Editing an antibody against a Listeria 3D domain-containing protein

The starting design was an antibody Fv that sat across strands and loops of a 3D domain-containing protein from Listeria. Every structure and outcome here came from prediction, not measurement.

Target sequence: MQVNTEKINKTRDIKKSENSAENDWQTGEFTAYYPANNALQGGTVTAKGDNLCDSLYYHGYQIVAAPPEIPFDTILEIEVDGQVIKAIVRDRGGAIKGNKFDIAMSNKANAYEFGRKNGRWRIVE

Starting design: VH: QVQLQQSGTELMRPGASVKISCKAFGYDFTRRSINWMKQRPGQGLDWIGYIIPKYGVATNNRKFKGKATLTVDRSSSTAYMELSSLTSEDSAVYYCARLKLLTRYFDYWGQGTLVTVSA VL: DIVLTQSPTYLAVSLGQRATISCRASESVSEGDYHFMHWYQQKPGQPPKLLIYRASNLQSGIPARFSGSGSRTDFTLTINPVETDDVATYYCQQGYTNPLTFGSGTKLEIK

Predicted structure:
Amino acid sequence: MQVNTEKINKTRDIKKSENSAENDWQTGEFTAYYPANNALQGGTVTAKGDNLCDSLYYHGYQIVAAPPEIPFDTILEIEVDGQVIKAIVRDRGGAIKGNKFDIAMSNKANAYEFGRKNGRWRIVE
Amino acid sequence: QVQLQQSGTELMRPGASVKISCKAFGYDFTRRSINWMKQRPGQGLDWIGYIIPKYGVATNNRKFKGKATLTVDRSSSTAYMELSSLTSEDSAVYYCARLKLLTRYFDYWGQGTLVTVSA
Amino acid sequence: DIVLTQSPTYLAVSLGQRATISCRASESVSEGDYHFMHWYQQKPGQPPKLLIYRASNLQSGIPARFSGSGSRTDFTLTINPVETDDVATYYCQQGYTNPLTFGSGTKLEIK
Repeated sequence: MQVNTEKINKTRDIKKSENSAENDWQTGEFTAYYPANNALQGGTVTAKGDNLCDSLYYHGYQIVAAPPEIPFDTILEIEVDGQVIKAIVRDRGGAIKGNKFDIAMSNKANAYEFGRKNGRWRIVE
Repeated sequence: QVQLQQSGTELMRPGASVKISCKAFGYDFTRRSINWMKQRPGQGLDWIGYIIPKYGVATNNRKFKGKATLTVDRSSSTAYMELSSLTSEDSAVYYCARLKLLTRYFDYWGQGTLVTVSA
Repeated sequence: DIVLTQSPTYLAVSLGQRATISCRASESVSEGDYHFMHWYQQKPGQPPKLLIYRASNLQSGIPARFSGSGSRTDFTLTINPVETDDVATYYCQQGYTNPLTFGSGTKLEIK
């Protein structure tokens, strides 16, 4: 009777994400990361080759890591702590899935002070 | 009904500049980027870049840096592309198009604007 | 930049037969099962018309004889059966990363 419930649920989740991202603000969870001098897994360079030691910005947009269903170079607005961040997807992370995003920051202290926050996001481009 | 309406054919001389328009109808102009493509006769498509109307900020393919300047007039829901220092290489049909968010294909296209540059 | 190489450049197919057009990307345009590859049809004097999005999804209003498949770097557009209305140029386009790029095109003719 319940043939392939997993496939049905997956298809529904994909459609929901696409429709929500196009039409309105969505809730999300936001953390921060930073470049490290001796990063074990390439912590100074984004998935698209940006050197975070040189700049946290790409074309004037703050670099973020985003879930894989959001393509690189997508422009986002992120609202956290009453501030709107204009962001661009340049990076990925193993824990960055679903509605989680990781915001590039200059150093460990800034990333730690940001912590983990709930906020809103939407796609602009 | 979403529609992008472009300005008409331009017959130009080398060295001149031309500004072509793309007026948007049927959606919130500030919520989607307007992208521009170049197509030379009998050839494929080159992505020129996009402009985000809400910000008034453009990003060009480096291939067109210094050639194409993208602007918007939010009050008239119109995007513009200005081509400078025209040469015969700029003779093409130019399209504006709206990008589908997330999936990033072009869901609505203008009808195209032919620019002909002749000596 | 992600280069999209289409083959063949020219394709002549008998009416009623199958046409197969391939698009190869120089880098993957997929994240898991999300494929940022799209297909367009263009007739002279008209803008491109979307046929297939995300590799295999048929756009509303497009005949079911058009289909798409593929992942990562290798994608295929299939037209079966080919009809006279299908005489056109076909383009793939990747939406994965900037600059957005199009394939070089495949011109379909009836032989």

With each chain numbered sequentially, heavy-chain CDR-H2 lay against target I75, E77 and V124, while CDR-H3 reached target E22, P71 and I123. The light-chain loops covered the target from P68 to D73.

The light-chain F36G variant was predicted to bind less tightly than the starting design. In CDR-L1, the phenylalanine had rested on target E69 and P71. Glycine left no side chain to cover them, a likely cause of the loss, although the variant could not be placed reliably.

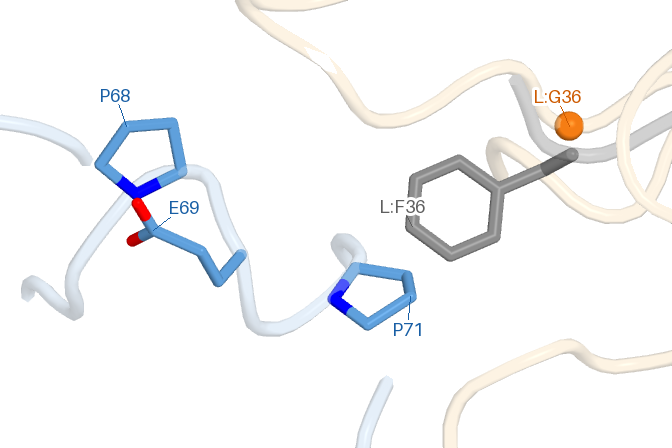
Light-chain F36G is shown with the old residue in gray, the new in orange, and target P68, E69 and P71 in blue. Dashes in these pictures mark polar contacts in a single prediction; the text counts only contacts that most of the models share.

The starting design was next altered by heavy-chain K100Y/light-chain F36N, and its predicted grip loosened greatly. The edits removed both a CDR-H3 salt bridge to target E22 and the ring over target P71. The resulting pose was uncertain, and neither edit could be blamed alone.

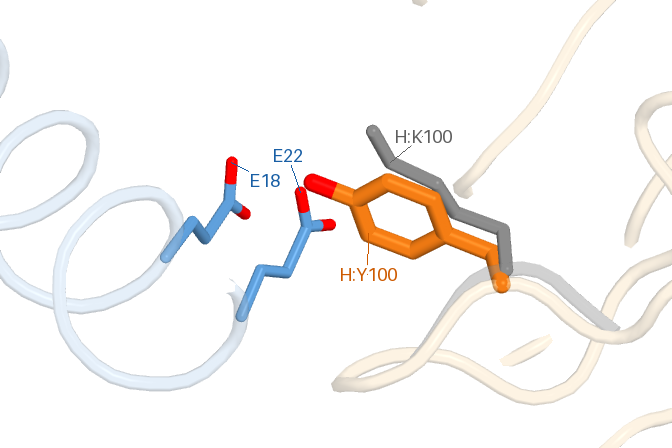
Heavy-chain K100Y is overlaid on the earlier design's pose, beside target E18 and E22.

Modelling placed heavy-chain Y55R far below the starting design. This CDR-H2 tyrosine had touched target Y61, K86 and V124 and hydrogen-bonded to target E77. Arginine gave no dependable pose, but its flexible, charged side chain probably replaced the flat ring poorly.

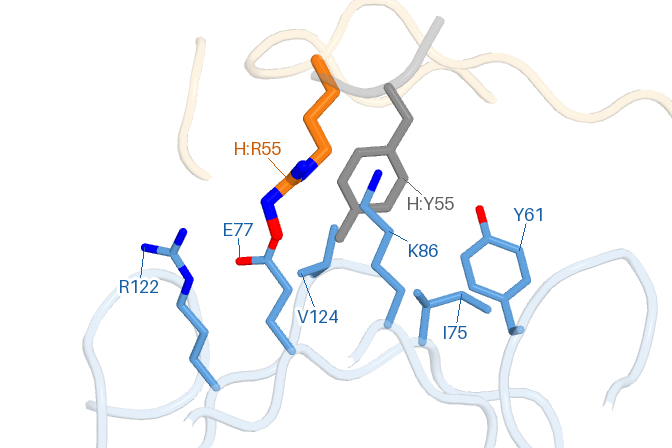
Heavy-chain Y55R is shown among target Y61, E77, K86 and V124.

The light-chain Y96H variant was expected to bind far less tightly than the starting design. In CDR-L3, the tyrosine had leaned on target F72, and their backbones had shared a hydrogen bond. Histidine could in principle keep that bond, suggesting that the larger ring mattered, though no trustworthy pose confirmed this.

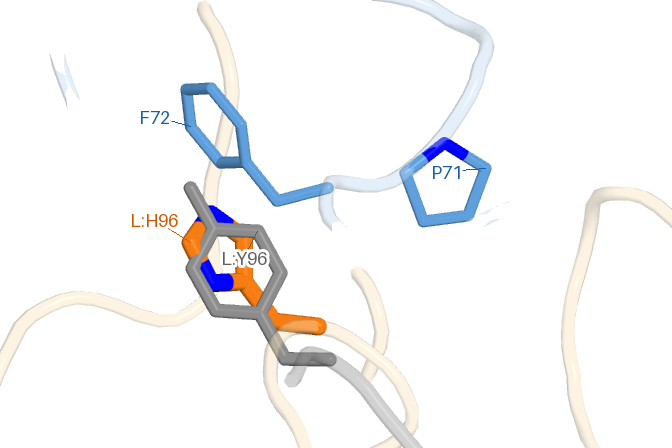
Light-chain Y96H appears beside target P71 and F72.

Altering the starting design by light-chain E31V sharply loosened its modelled grip. The CDR-L1 glutamate had touched target P68 and formed a salt bridge with target R92. Valine's placement was unclear, but its inability to pair with a positive charge plausibly explained the drop.

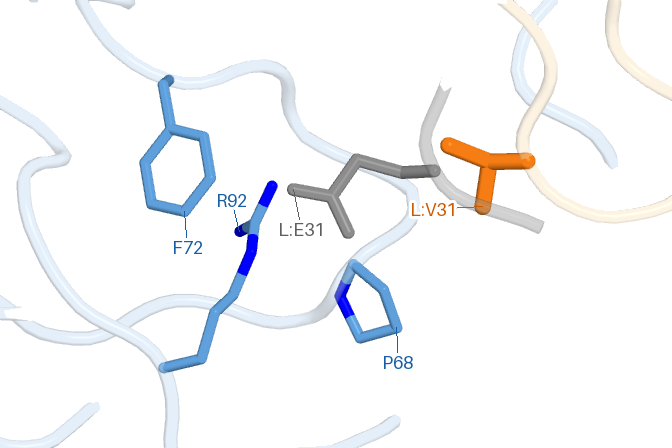
Light-chain E31V is drawn with target P68, F72 and R92.

The prediction for heavy-chain Y55N fell far below that for the starting design. Asparagine could offer hydrogen bonds, but probably lacked the reach and surface that had let tyrosine span target Y61, E77, K86 and V124. No reliable pose emerged.

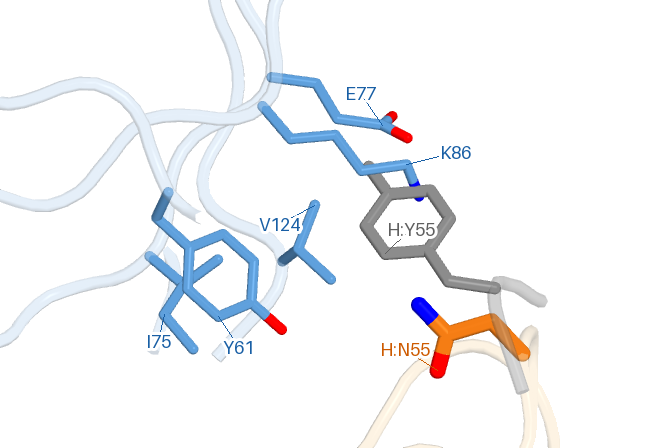
Heavy-chain Y55N appears with target Y61, E77, K86 and V124.

The heavy-chain L101K variant was predicted to bind more tightly than the starting design. The CDR-H3 leucine had lain against target E22, I123 and E125. Lysine touched target E22, I123 and V124 and added hydrogen bonds to the backbones of the first two. Its carbon stem apparently preserved packing while its amine suited the acidic surroundings. This became the best design so far, and the edit was carried forward.

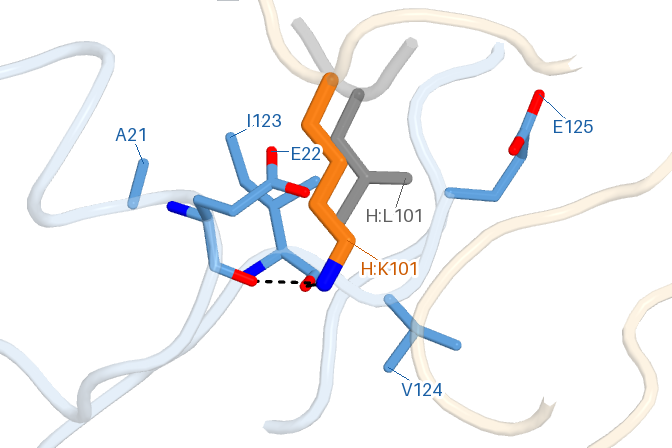
Heavy-chain L101K is shown with target E22, I123, V124 and E125.

The best design so far was altered by light-chain E31K/F36H, and its computed grip weakened greatly. The new residues still touched target P68 and P71, respectively, but the salt bridge to target R92 vanished, as did the hydrogen bond from heavy-chain K101 to target E22. New heavy-chain packing elsewhere did not compensate. Losing the acid probably hurt, as with valine, though the two edits were not separated.

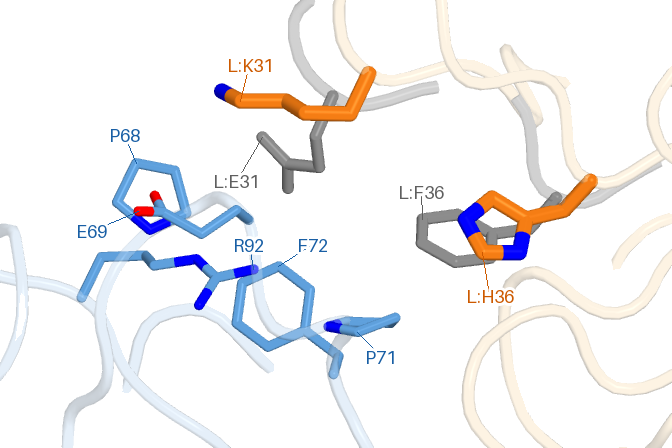
Light-chain E31K/F36H is drawn with target P68, P71 and R92.

Modelling put heavy-chain L102Q/light-chain Y34R far below the best design so far. The CDR-H3 leucine had nestled against target E18, I70 and I123, and the CDR-L1 tyrosine against target I14 and E69. More polar replacements may have suited those isoleucines poorly, but paired edits and an unresolved pose left the cause open.

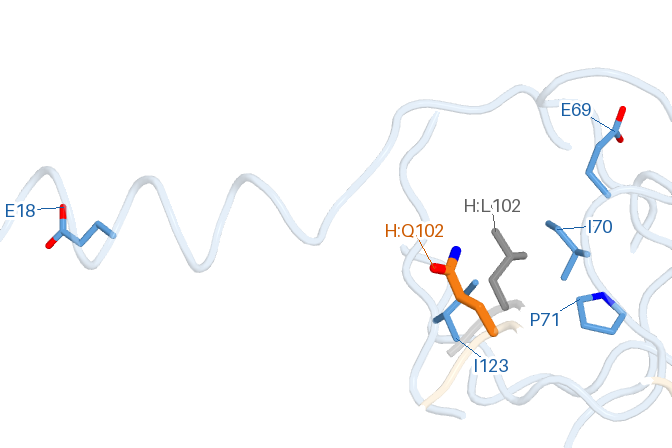
Heavy-chain L102Q appears among target E18, I70 and I123.

The heavy-chain S33L/light-chain Y34I variant was expected to bind less tightly than the best design so far. In CDR-H1, leucine still touched target E125 but gave up serine's hydrogen bond to it. The light-chain isoleucine kept target E69 and lost target I14. Nearby, heavy-chain R32 lost a salt bridge to target E22, and heavy-chain I52 parted from target E125, so either edit could have contributed.

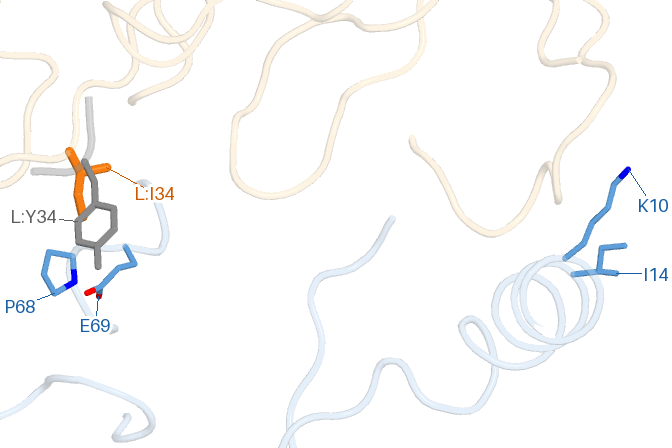
Light-chain Y34I is shown with target K10, I14, P68 and E69.

When the best design so far was altered by heavy-chain V57M, its predicted grip stayed about the same. The CDR-H2 valine had only grazed target Y61. Methionine lay against target G60 and Y61, and heavy-chain T59 met target H59. The added contact brought no clear benefit, and the edit was not kept.

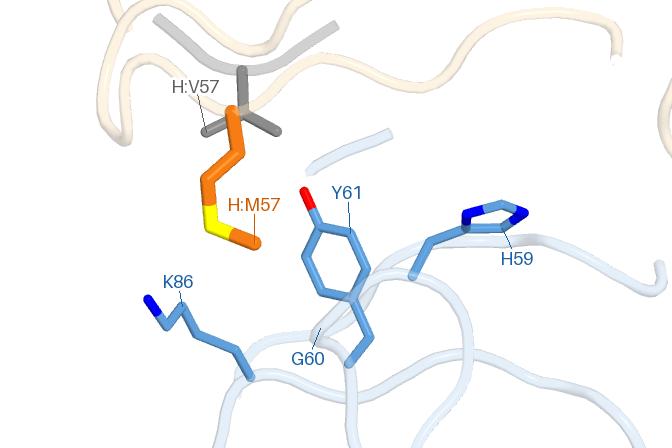
Heavy-chain V57M is drawn beside target H59, G60 and Y61.

The prediction for light-chain F36W placed it above the best design so far. By this stage phenylalanine touched only target P71, whereas tryptophan also reached target E69. Aromatic faces pack well against proline, and the broader ring seemingly outweighed a lost hydrogen bond from heavy-chain R104 to the backbone of target F72. The edit joined heavy-chain L101K in the best design so far.

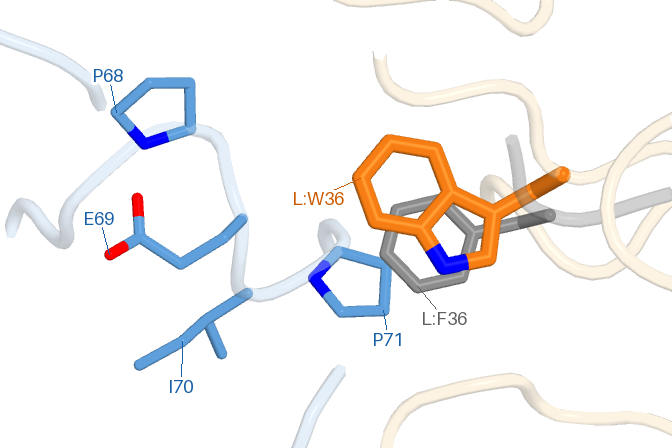
Light-chain F36W appears with target P68, E69, I70 and P71.

The heavy-chain S33I variant was predicted to bind less tightly than the best design so far. Isoleucine touched target E125, as serine had, but heavy-chain I52 again lost contact with that residue. The bulkier side chain may have crowded its neighbour.

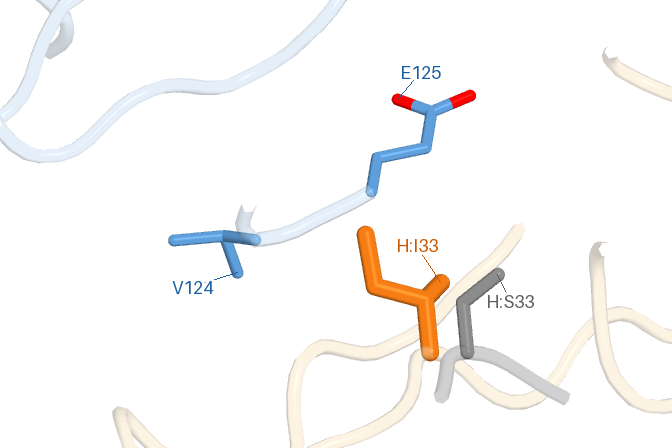
Heavy-chain S33I is shown beside target V124 and E125.

Altering the best design so far by heavy-chain R104L/light-chain Y34V greatly loosened its modelled grip. The CDR-H3 arginine had rested on target P71, and the tyrosine on target K10 and E69. Both replacements were shorter and nonpolar, perhaps a poor match for this charged region, but without a credible pose or separate variants their roles stayed unclear.

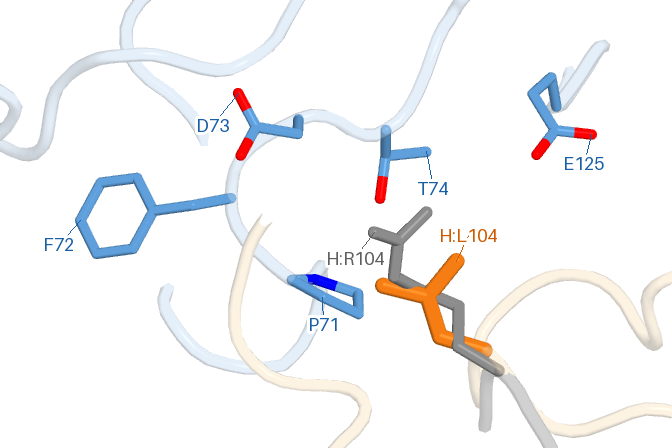
Heavy-chain R104L is drawn with target P71, F72, D73 and E125.

Modelling ranked heavy-chain Y55K far below the best design so far. Lysine formed a salt bridge with target E77, but heavy-chain K54 lost its own bridge to that residue. Tyrosine's packing also disappeared, and the new positive charge sat near target K86. The variant apparently paid these costs merely to exchange one salt bridge for another.

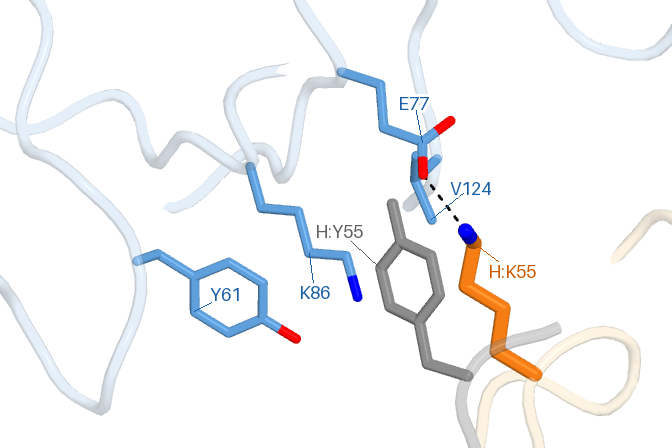
Heavy-chain Y55K appears among target Y61, E77, K86 and V124.

The heavy-chain S33I/I52M variant was predicted to bind more tightly than the best design so far. The pose shifted. Where serine had touched only target E125, heavy-chain I33 also reached target I75 and V124 and shared a backbone hydrogen bond with the latter. Heavy-chain I52 had covered those same residues, whereas methionine kept only target V124. Heavy-chain Y50 gained target Y61 and I75, while heavy-chain Y55 left target V124 and heavy-chain K101 lost its hydrogen bond to target I123. Since S33I alone had hurt, flexible methionine probably made room for it, although I52M was never tried alone. Both edits were kept.

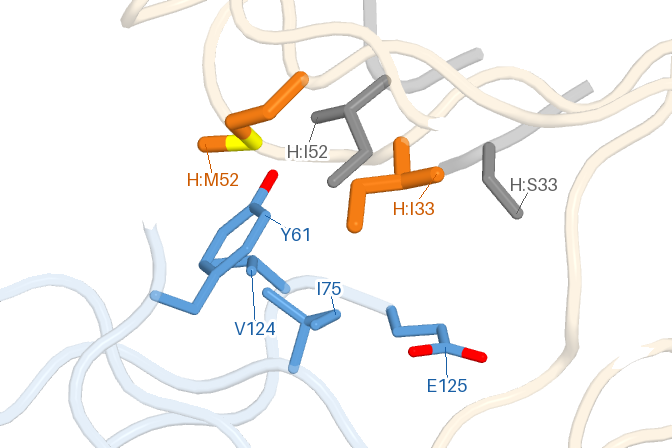
Heavy-chain S33I/I52M is shown with target Y61, I75, V124 and E125.

The best design overall combined heavy-chain S33I/I52M/L101K with light-chain F36W. It was predicted to bind far more tightly than the start, with a confidently modelled interface.

Final design: VH: QVQLQQSGTELMRPGASVKISCKAFGYDFTRRIINWMKQRPGQGLDWIGYIMPKYGVATNNRKFKGKATLTVDRSSSTAYMELSSLTSEDSAVYYCARLKKLTRYFDYWGQGTLVTVSA VL: DIVLTQSPTYLAVSLGQRATISCRASESVSEGDYHWMHWYQQKPGQPPKLLIYRASNLQSGIPARFSGSGSRTDFTLTINPVETDDVATYYCQQGYTNPLTFGSGTKLEIK

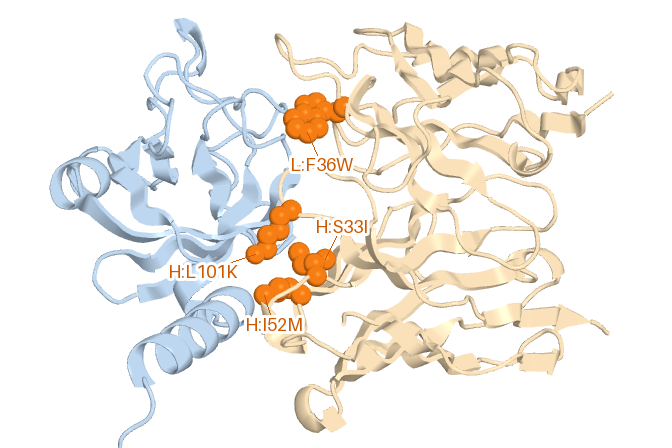
The final complex is shown with the target in pale blue, the binder in pale orange and the changed side chains as orange spheres.

For this target, the predictions favored large aromatic side chains at three places: heavy-chain Y55 beside target E77 and K86, light-chain Y96 on target F72, and light-chain W36 over target P71. They also favored matched charges, with light-chain E31 facing target R92 and heavy-chain K101 finally pairing with target D24. Hydrophobic cover for target I75 and V124 came from heavy-chain I33 together with M52, while heavy-chain L102 remained on target I70 and I123.

The predictions argued against shrinking those rings, replacing heavy-chain Y55 with a positive residue, removing the acid at light-chain 31, or enlarging heavy-chain 33 while heavy-chain 52 remained isoleucine.